Interviewer: The binder covers a mostly helical surface where charged side chains lie among hydrophobic ones. It belongs to the ABC transporter Uup C-terminal domain-containing protein from Anaerolineae, and our target may be just one domain of it.

The target sequence is: MADKSSDSYDKVRLYRELVLKYEEIDAEIDALIMAVSGAPDKLSSTERDRYRELARRRDELQNEMRWLEQQLMGEDDPDKTE

The starting binder, an antibody Fv, is: VH: QVQLQESGPGLVAPSQSLSITCTVSGFSLTDHDVNWVRQPPGKGLEWLGMIGYDGSTNYNSALKSRLSISKDNSKSQVFLKMNSLHTDDTARYYCARERLKHYNYWGQGTTLTVSS VL: DIVLTQSPASLSASVGETVTITCRASGNIILALAWYQQKQGKSPQLLVYSADFLADGVPSRFSGSGSGTQYSLKINSLQPEDFGSYYCQHGLNDIFTFGGGTKLEIK

Computed backbone of the complex, before any changes:
């Protein structure tokens, strides 16, 4: 088995990377929805396809982040090694 | 262009009930969670509760028996109801849009005064 | 429930100084910590999310750090517009708590 401390460090690093990707995708969704005053049903067919793709990617990231949160809650805090 | 705006009664007598409406624009309530936060005069921020994009709710445990949060996605409105008001409930009430466990947009708040 | 303890409760500093505000959590909050600035009469504004990511439009003199139960907000080279109140906040498991606040005043 890999060292638990090394594994936790890698998971924290991945989590932080996912936060940035999530924020980028959510910012793109915000821009798209703001153009139609917050009403997704007013999106064109092309815009709706883009919105659905972005929302799916956002959901995938959120699921991975939630999984990492659960793994990190089950492990010792890496900063406690003092 | 993301905006949240609270509206409420301003002044309410003790033991009555409060209803505050948060009207949102620039985003959909089916995409984002909304939280309620209050601030008594001269004091800090206190979380009241939240309603998720999916309609699920969580509440501050100390206030849970008196709080109810609901929403109408089609009207872009979130509702905060609080029963059995006390003078200690005097505060500025905010709604805020949540993203990844933080609030990136806040309403300007509405003041509630509970007084005889 | 996780309690956030902010320190100091009040801080006086001069323009140009560097200050650090701390937030201690009673349990591991897994980087789910945000910092807000509130100027008198205004709504809170997000400064930092997920412990150390700077919100859009926030000056680079602000920085967050920490993990586990210990978190800090650092403000380098204070400017007149930085005086006000600061709050930390966590949101783990869809339960949200604010720290008690830190009032930063001009010396």
């Amino acid at each position: 088995m890999a060292d638990k401390s090394s594994d936790s460090y890698d998971k924290v690093r991945l989590y932080r990377e996912l936060v940035l990707k999530y924020e980028e995708i959510d910012a793109e969704i915000d821009a798209l929805i703001m153009a139609v005053s917050g009403a997704p049903d007013k999106l064109s067919s092309t815009e709706r396809d883009r919105y659905r793709e972005l929302a799916r990617r956002r959901d995938e990231l959120q699921n991975e982040m939630r999984w990492l949160e659960q793994q990190l809650m089950g492990e010792d805090d890496p900063d406690k090694t003092e | 262009q993301v905006q949240l705006q609270e509206s409420g009664p301003g002044l309410v007598a003790p033991s009555q009930s409060l209803s505050i409406t948060c009207t949102v624009s620039g985003f959909s309530l089916t995409d984002h969670d909304v939280n309620w936060v209050r601030q008594p005069p001269g004091k800090g921020l206190e979380w009241l509760g939240m309603i998720g994009y999916d309609g699920s709710t969580n509440y501050n445990s100390a206030l849970k028996s008196r709080l109810s949060i609901s929403k109408d996605n089609s009207k872009s409105q979130v509702f905060l109801k609080m029963n059995s008001l006390h003078t200690d409930d005097t505060a500025r009430y905010y709604c805020a849009r949540e993203r990844l466990k933080h609030y990136n947009y806040w309403g300007q708040g509405t003041t509630l005064t509970v007084s005889s | 429930d996780i309690v956030l303890t902010q320190s100091p409760a009040s801080l006086s500093a001069s323009v140009g100084e560097t200050v650090t505000i701390t937030c201690r959590a009673s349990g591991n909050i897994i980087l789910a910590l945000a910092w807000y600035q509130q100027k008198q009469g205004k709504s809170p504004q997000l400064l930092v999310y997920s412990a150390d990511f700077l919100a859009d439009g926030v000056p680079s003199r602000f920085s967050g750090s920490g993990s586990g139960t210990q978190y800090s907000l650092k403000i380098n080279s204070l400017q007149p517009e930085d005086f006000g109140s600061y709050y930390c906040q966590h949101g783990l498991n869809d339960i949200f708590t604010f720290g008690g606040g830190t009032k930063l005043e001009i010396k």

Designer: Every structure and outcome here is computed, and none is measured. Numbering runs sequentially along each chain, without an antibody scheme. Binder residues carry VH or VL, and unlabelled residues are the target's. Each trial is compared with the baseline, the best design up to that point.

Interviewer: Does VL Y49R outperform the baseline?

Designer: Yes, it is predicted to bind better. The framework tyrosine rests against V19 and E23. Arginine gives up V19 but forms a salt bridge with E23, while VH R99 loses its own bridge to that glutamate. A positive charge here seems worth the exchange, and the mutation joins the baseline.

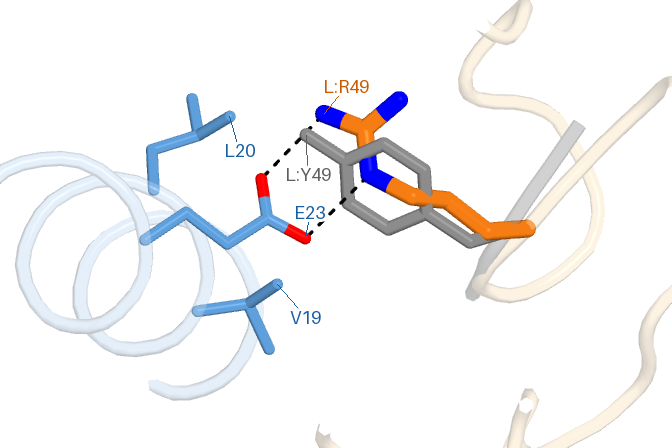
VL Y49R near target V19, L20 and E23, with the old side chain gray, the new one orange and target residues blue. The close-ups each come from a single predicted structure, whose polar contacts are dashed; the discussion ignores those that don't recur across predictions.

Interviewer: Up, down or flat for VL I30M?

Designer: Down, in the prediction. This CDR-L1 isoleucine touches E69, L72 and M73. Methionine trades M73 for Y15, and VH H32 loses its hydrogen bond to D26. The compact, branched side chain may fit better than a long, flexible one, so isoleucine stays.

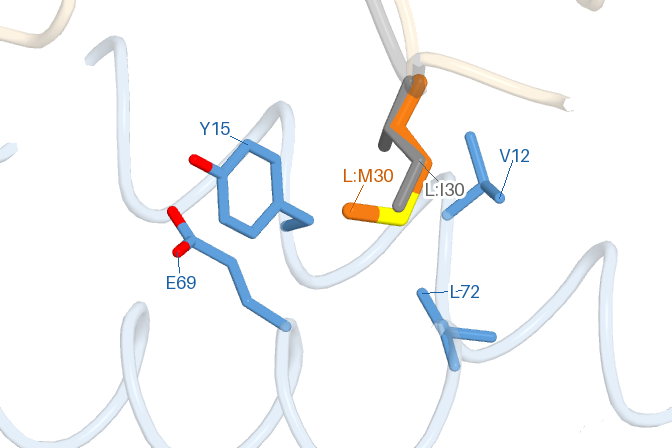
VL I30M with target V12, Y15, E69 and L72, the old binder laid onto the new pose.

Interviewer: Any binding penalty from VL R49H?

Designer: Yes, a predicted penalty. Histidine still touches E23, but a hydrogen bond replaces the salt bridge. Being mostly uncharged at neutral pH, it is probably a poorer partner for glutamate. Arginine stays.

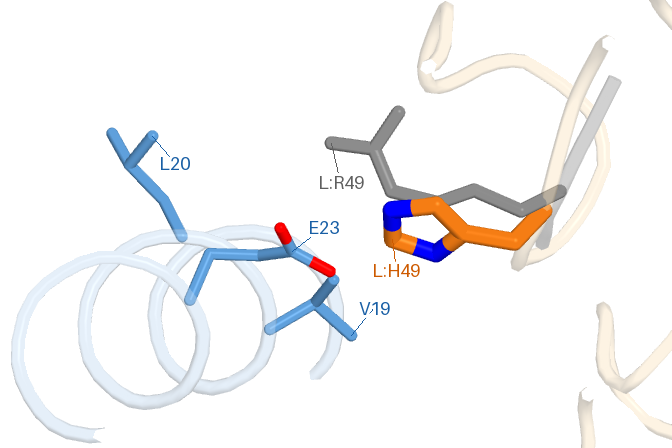
VL R49H with target V19, L20 and E23.

Interviewer: Is VL F53L expected to keep, gain or lose binding?

Designer: Likely to keep it. The CDR-L2 phenylalanine lies against R16, V19 and L20, whereas leucine only grazes R16 and L20. Elsewhere, VH K101 gains a salt bridge with E69. Either that compensates or the ring contributes little. The baseline is unchanged.

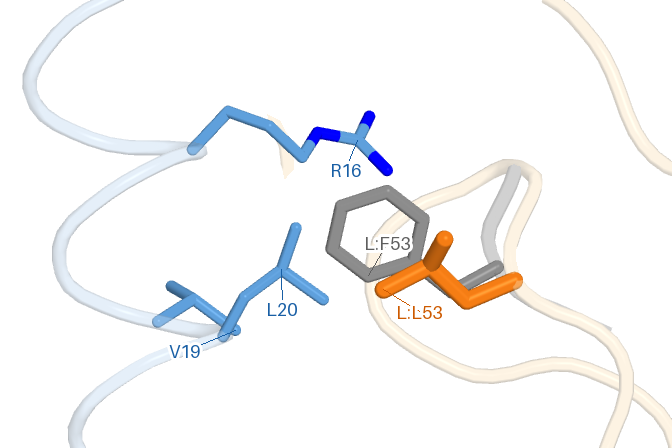
VL F53L with target R16, V19 and L20.

Interviewer: What happens with VH H32W?

Designer: Predicted binding deteriorates sharply. The CDR-H1 histidine hydrogen-bonds to D26. Tryptophan presses against D26 and D30 without that bond, and VH L100 shifts from V19 to E23. A bulky ring seems ill suited to this acidic patch, even with VH K101 bridging to E69. Histidine stays.

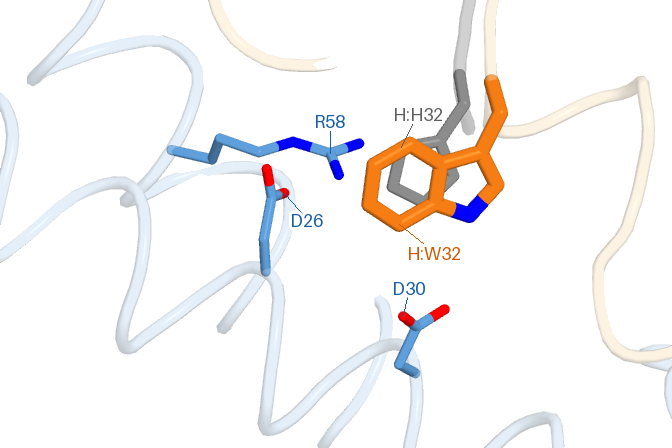
VH H32W with target D26, D30 and R58.

Interviewer: Is VL D52F deleterious?

Designer: Yes, it is modelled as deleterious. The CDR-L2 aspartate forms a salt bridge with R16, which phenylalanine can only lean against. The VH H32 bond to D26 and the VH L100 contact with V19 also go, and VH R99 ends up near the like-charged R58. The charge pair may help hold the whole pose, and aspartate stays.

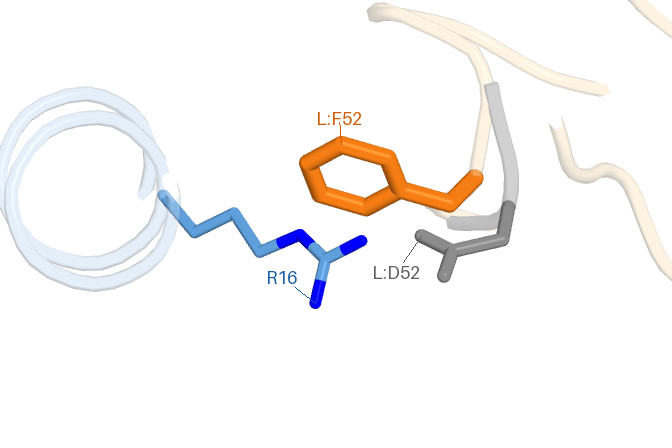
VL D52F with target R16.

Interviewer: Does VL R49A beat the baseline?

Designer: No, it is predicted to underperform. Alanine loses both the packing and the salt bridge with E23 and makes no lasting contact. Tyrosine, histidine and alanine all trail arginine here, which suggests that reach and positive charge matter. Arginine remains.

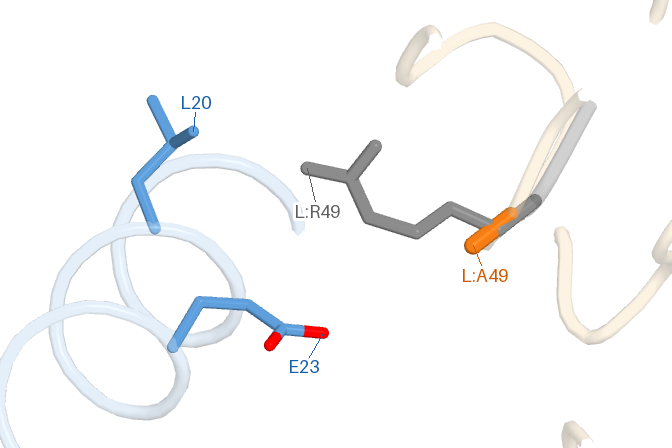
VL R49A with target L20 and E23.

Interviewer: Which way does VH R97H move binding?

Designer: Far down, as computed. This CDR-H3 arginine forms a salt bridge with D30, while the shorter histidine holds no stable contact. The VH H32 bond to D26 disappears too, as do the contacts of VL I30 with M73 and VL F53 with V19. Arginine looks like an anchor, and it stays.

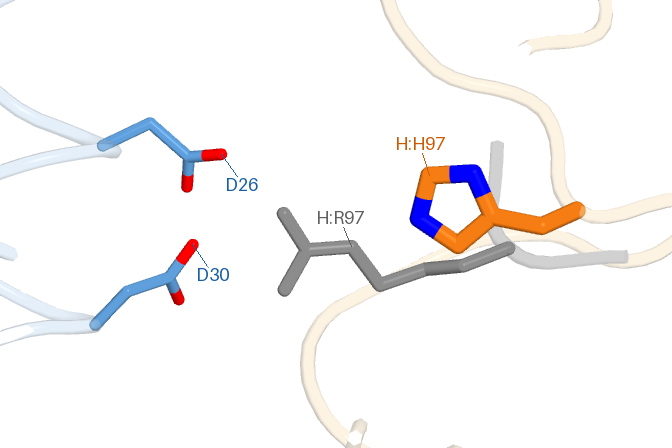
VH R97H with target D26 and D30.

Interviewer: Does VH Y53R carry a penalty?

Designer: None; it is a predicted bonus. The CDR-H2 tyrosine has no consistent contact with the target. Arginine makes a salt bridge with D59 and a hydrogen bond to Q62, and VH D31 gains a backbone hydrogen bond to R58. These apparently outweigh arginine's closeness to the positive R58 and the loss of the VL I30 contact with M73. The mutation enters the baseline.

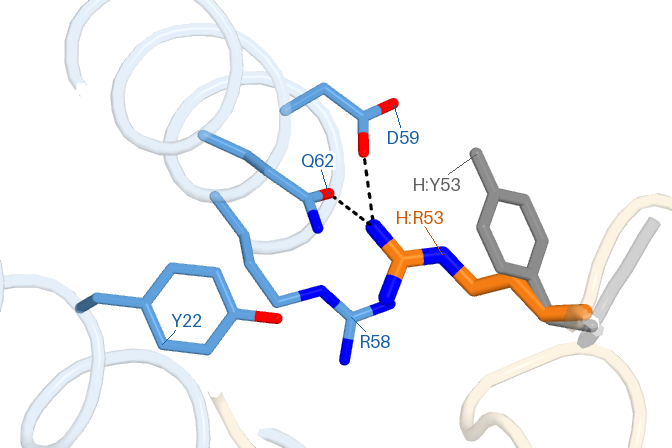
VH Y53R with target Y22, R58, D59 and Q62.

Interviewer: Should VL S50D keep, gain or lose binding?

Designer: It is expected to lose binding. Both residues make a backbone hydrogen bond to R16 from CDR-L2, but aspartate puts a negative charge near E23, and repulsion is a plausible cause. VH H32 also switches its bond from D26 to D30, and VL F53 leaves V19. Serine stays.

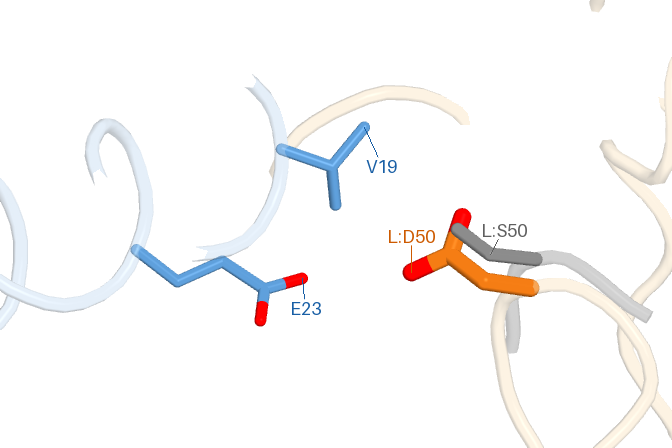
VL S50D with target V19 and E23.

Interviewer: What becomes of binding with VH R53L?

Designer: It probably deteriorates. Leucine can replace neither the bridge to D59 nor the bond to Q62 and, like the earlier tyrosine, finds no regular partner. The VH D31 backbone bond to R58 goes as well. The site seems to favor a long, charged side chain, so arginine stays.

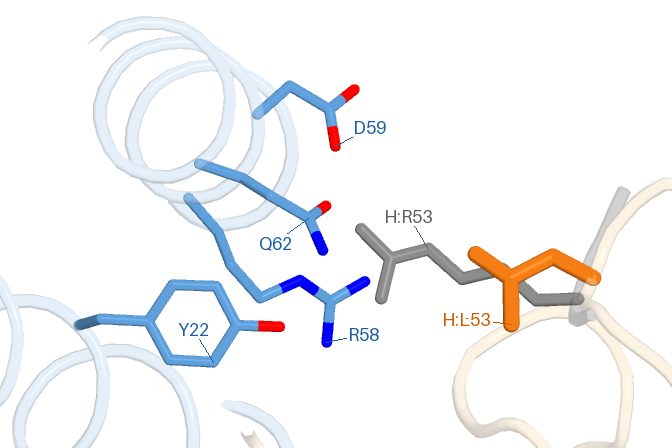
VH R53L with target Y22, R58, D59 and Q62.

Interviewer: Is VH D31T harmful to binding?

Designer: No, it is predicted to be advantageous. The CDR-H1 aspartate has a salt bridge with R58 and a hydrogen bond to Y51. Threonine gives up both, keeps the Y51 packing and the backbone bond to R58, and adds contact with I33. Its methyl group may suit this partly hydrophobic spot. Meanwhile VH R53 settles against R58, VL I30 reaches Y15 and VL D94 bridges to R66, so the benefit may be spread out. Threonine is carried forward.

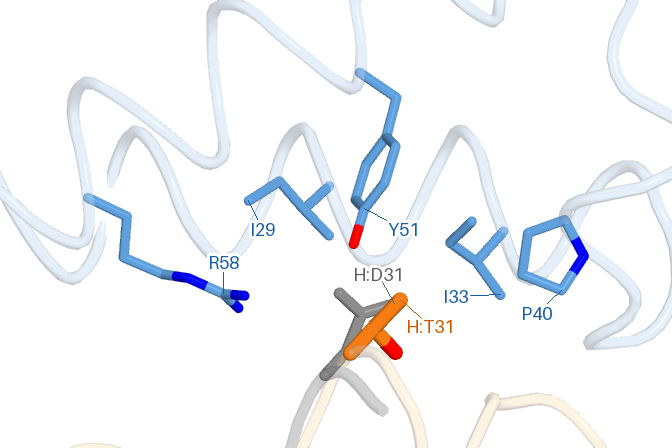
VH D31T with target I29, I33, P40, Y51 and R58.

Interviewer: Does VH L100H outdo the baseline?

Designer: No, predicted performance is on par. The CDR-H3 leucine nestles against V19, Y22 and M65. Histidine keeps all three and adds a hydrogen bond to Y15, whose benefit may be offset by the cost of burying a polar ring. Leucine remains.

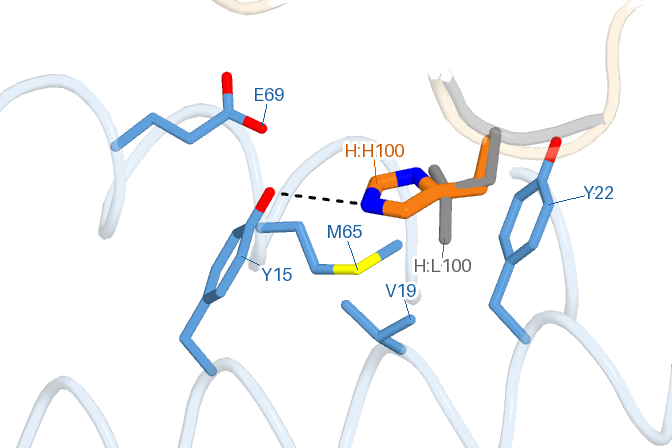
VH L100H with target Y15, V19, Y22, M65 and E69.

Interviewer: Up, down or flat with VL D94Y?

Designer: Flat, by prediction. This CDR-L3 position trades a salt bridge with R66 for a hydrogen bond to Q62, and VL I30 loses Y15. The two polar interactions may be of similar worth, or both minor. Aspartate remains.

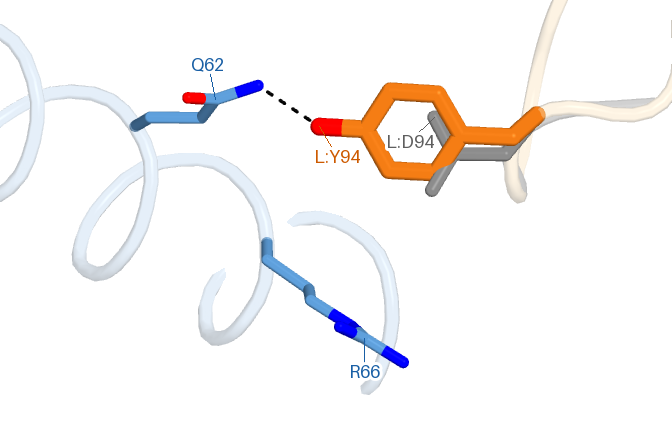
VL D94Y with target Q62 and R66.

Interviewer: Any cost to VL F53P?

Designer: None predicted, and no bonus either. In this baseline, phenylalanine touches R16 and L20. Proline holds neither, and the VL S50 backbone bond to R16 is lost. The contacts alone don't explain the tolerance, though it suggests that the ring adds little. The baseline stands.

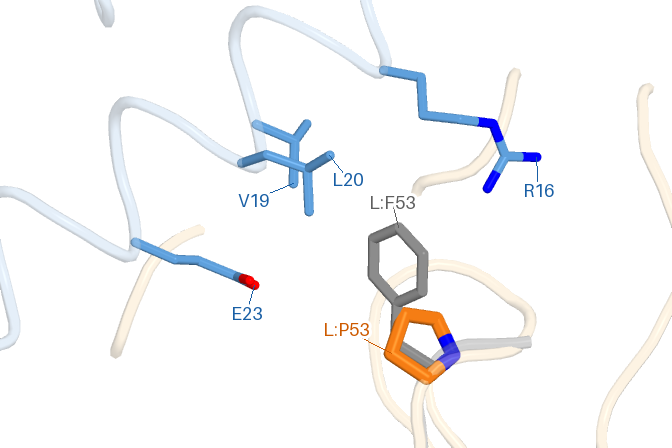
VL F53P with target R16, V19, L20 and E23.

Interviewer: On this baseline, is VL F53L expected to keep, gain or lose binding?

Designer: Likely to keep it again. Leucine swaps the ring's packing on R16 and L20 for glancing contact with those two and E23, while VL L31 picks up V12. With both leucine and proline tolerated, the position appears permissive. Phenylalanine remains.

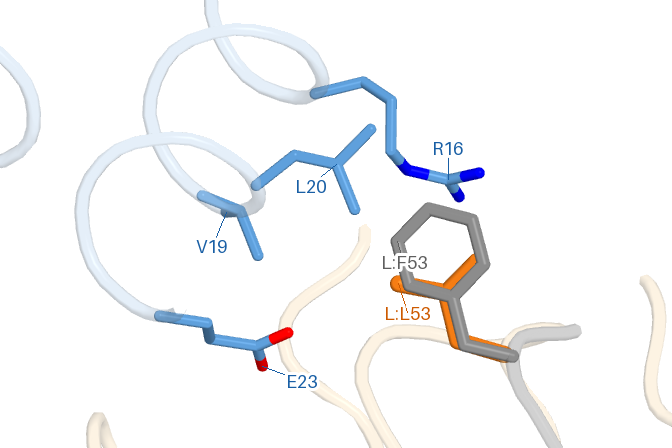
VL F53L with target R16, V19, L20 and E23.

Interviewer: Which design comes out best overall?

Designer: The one carrying VH D31T/Y53R and VL Y49R. It is predicted to bind far better than the start, and its interface is modelled with confidence.

Its sequence is: VH: QVQLQESGPGLVAPSQSLSITCTVSGFSLTTHDVNWVRQPPGKGLEWLGMIGRDGSTNYNSALKSRLSISKDNSKSQVFLKMNSLHTDDTARYYCARERLKHYNYWGQGTTLTVSS VL: DIVLTQSPASLSASVGETVTITCRASGNIILALAWYQQKQGKSPQLLVRSADFLADGVPSRFSGSGSGTQYSLKINSLQPEDFGSYYCQHGLNDIFTFGGGTKLEIK

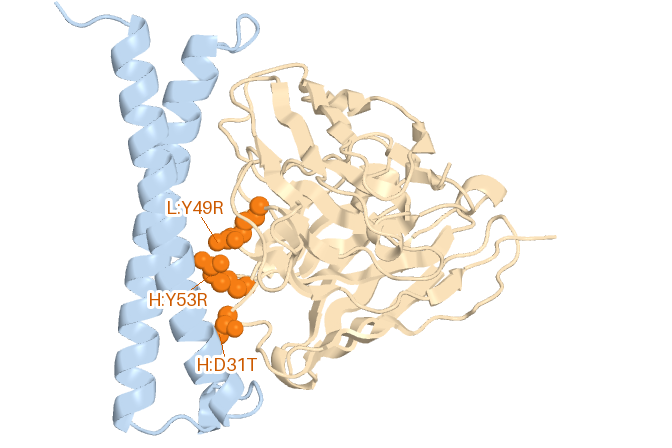
The whole final complex, with the target pale blue, the binder pale orange and side chains that differ from the start as orange spheres.

Interviewer: So what does this target want from a binder?

Designer: The predictions chiefly favor well-placed charges. Arginine suits VH 97 opposite D30, VL 49 opposite E23 and VH 53 opposite D59 and Q62. VH R99 also bridges to D26 and D30, though it is never varied. Histidine at VH 32 supplies a hydrogen bond to D26, and aspartate at VL 52 pairs with R16.

For packing, they favor threonine over aspartate at VH 31 by I33 and Y51, even at the price of a salt bridge, and isoleucine over methionine at VL 30 by L72. Leucine and histidine serve about equally at VH 100 against V19, Y22 and M65, while VL 53 and VL 94 tolerate the changes tried.

They disfavor a negative charge at VL 50 near E23, a hydrophobic ring in place of the R16 partner at VL 52, and shorter, uncharged replacements for the arginines at VL 49 and VH 53. Above all, they argue against disturbing the D26 and D30 patch, whether by adding bulk at VH 32 or removing the arginine at VH 97.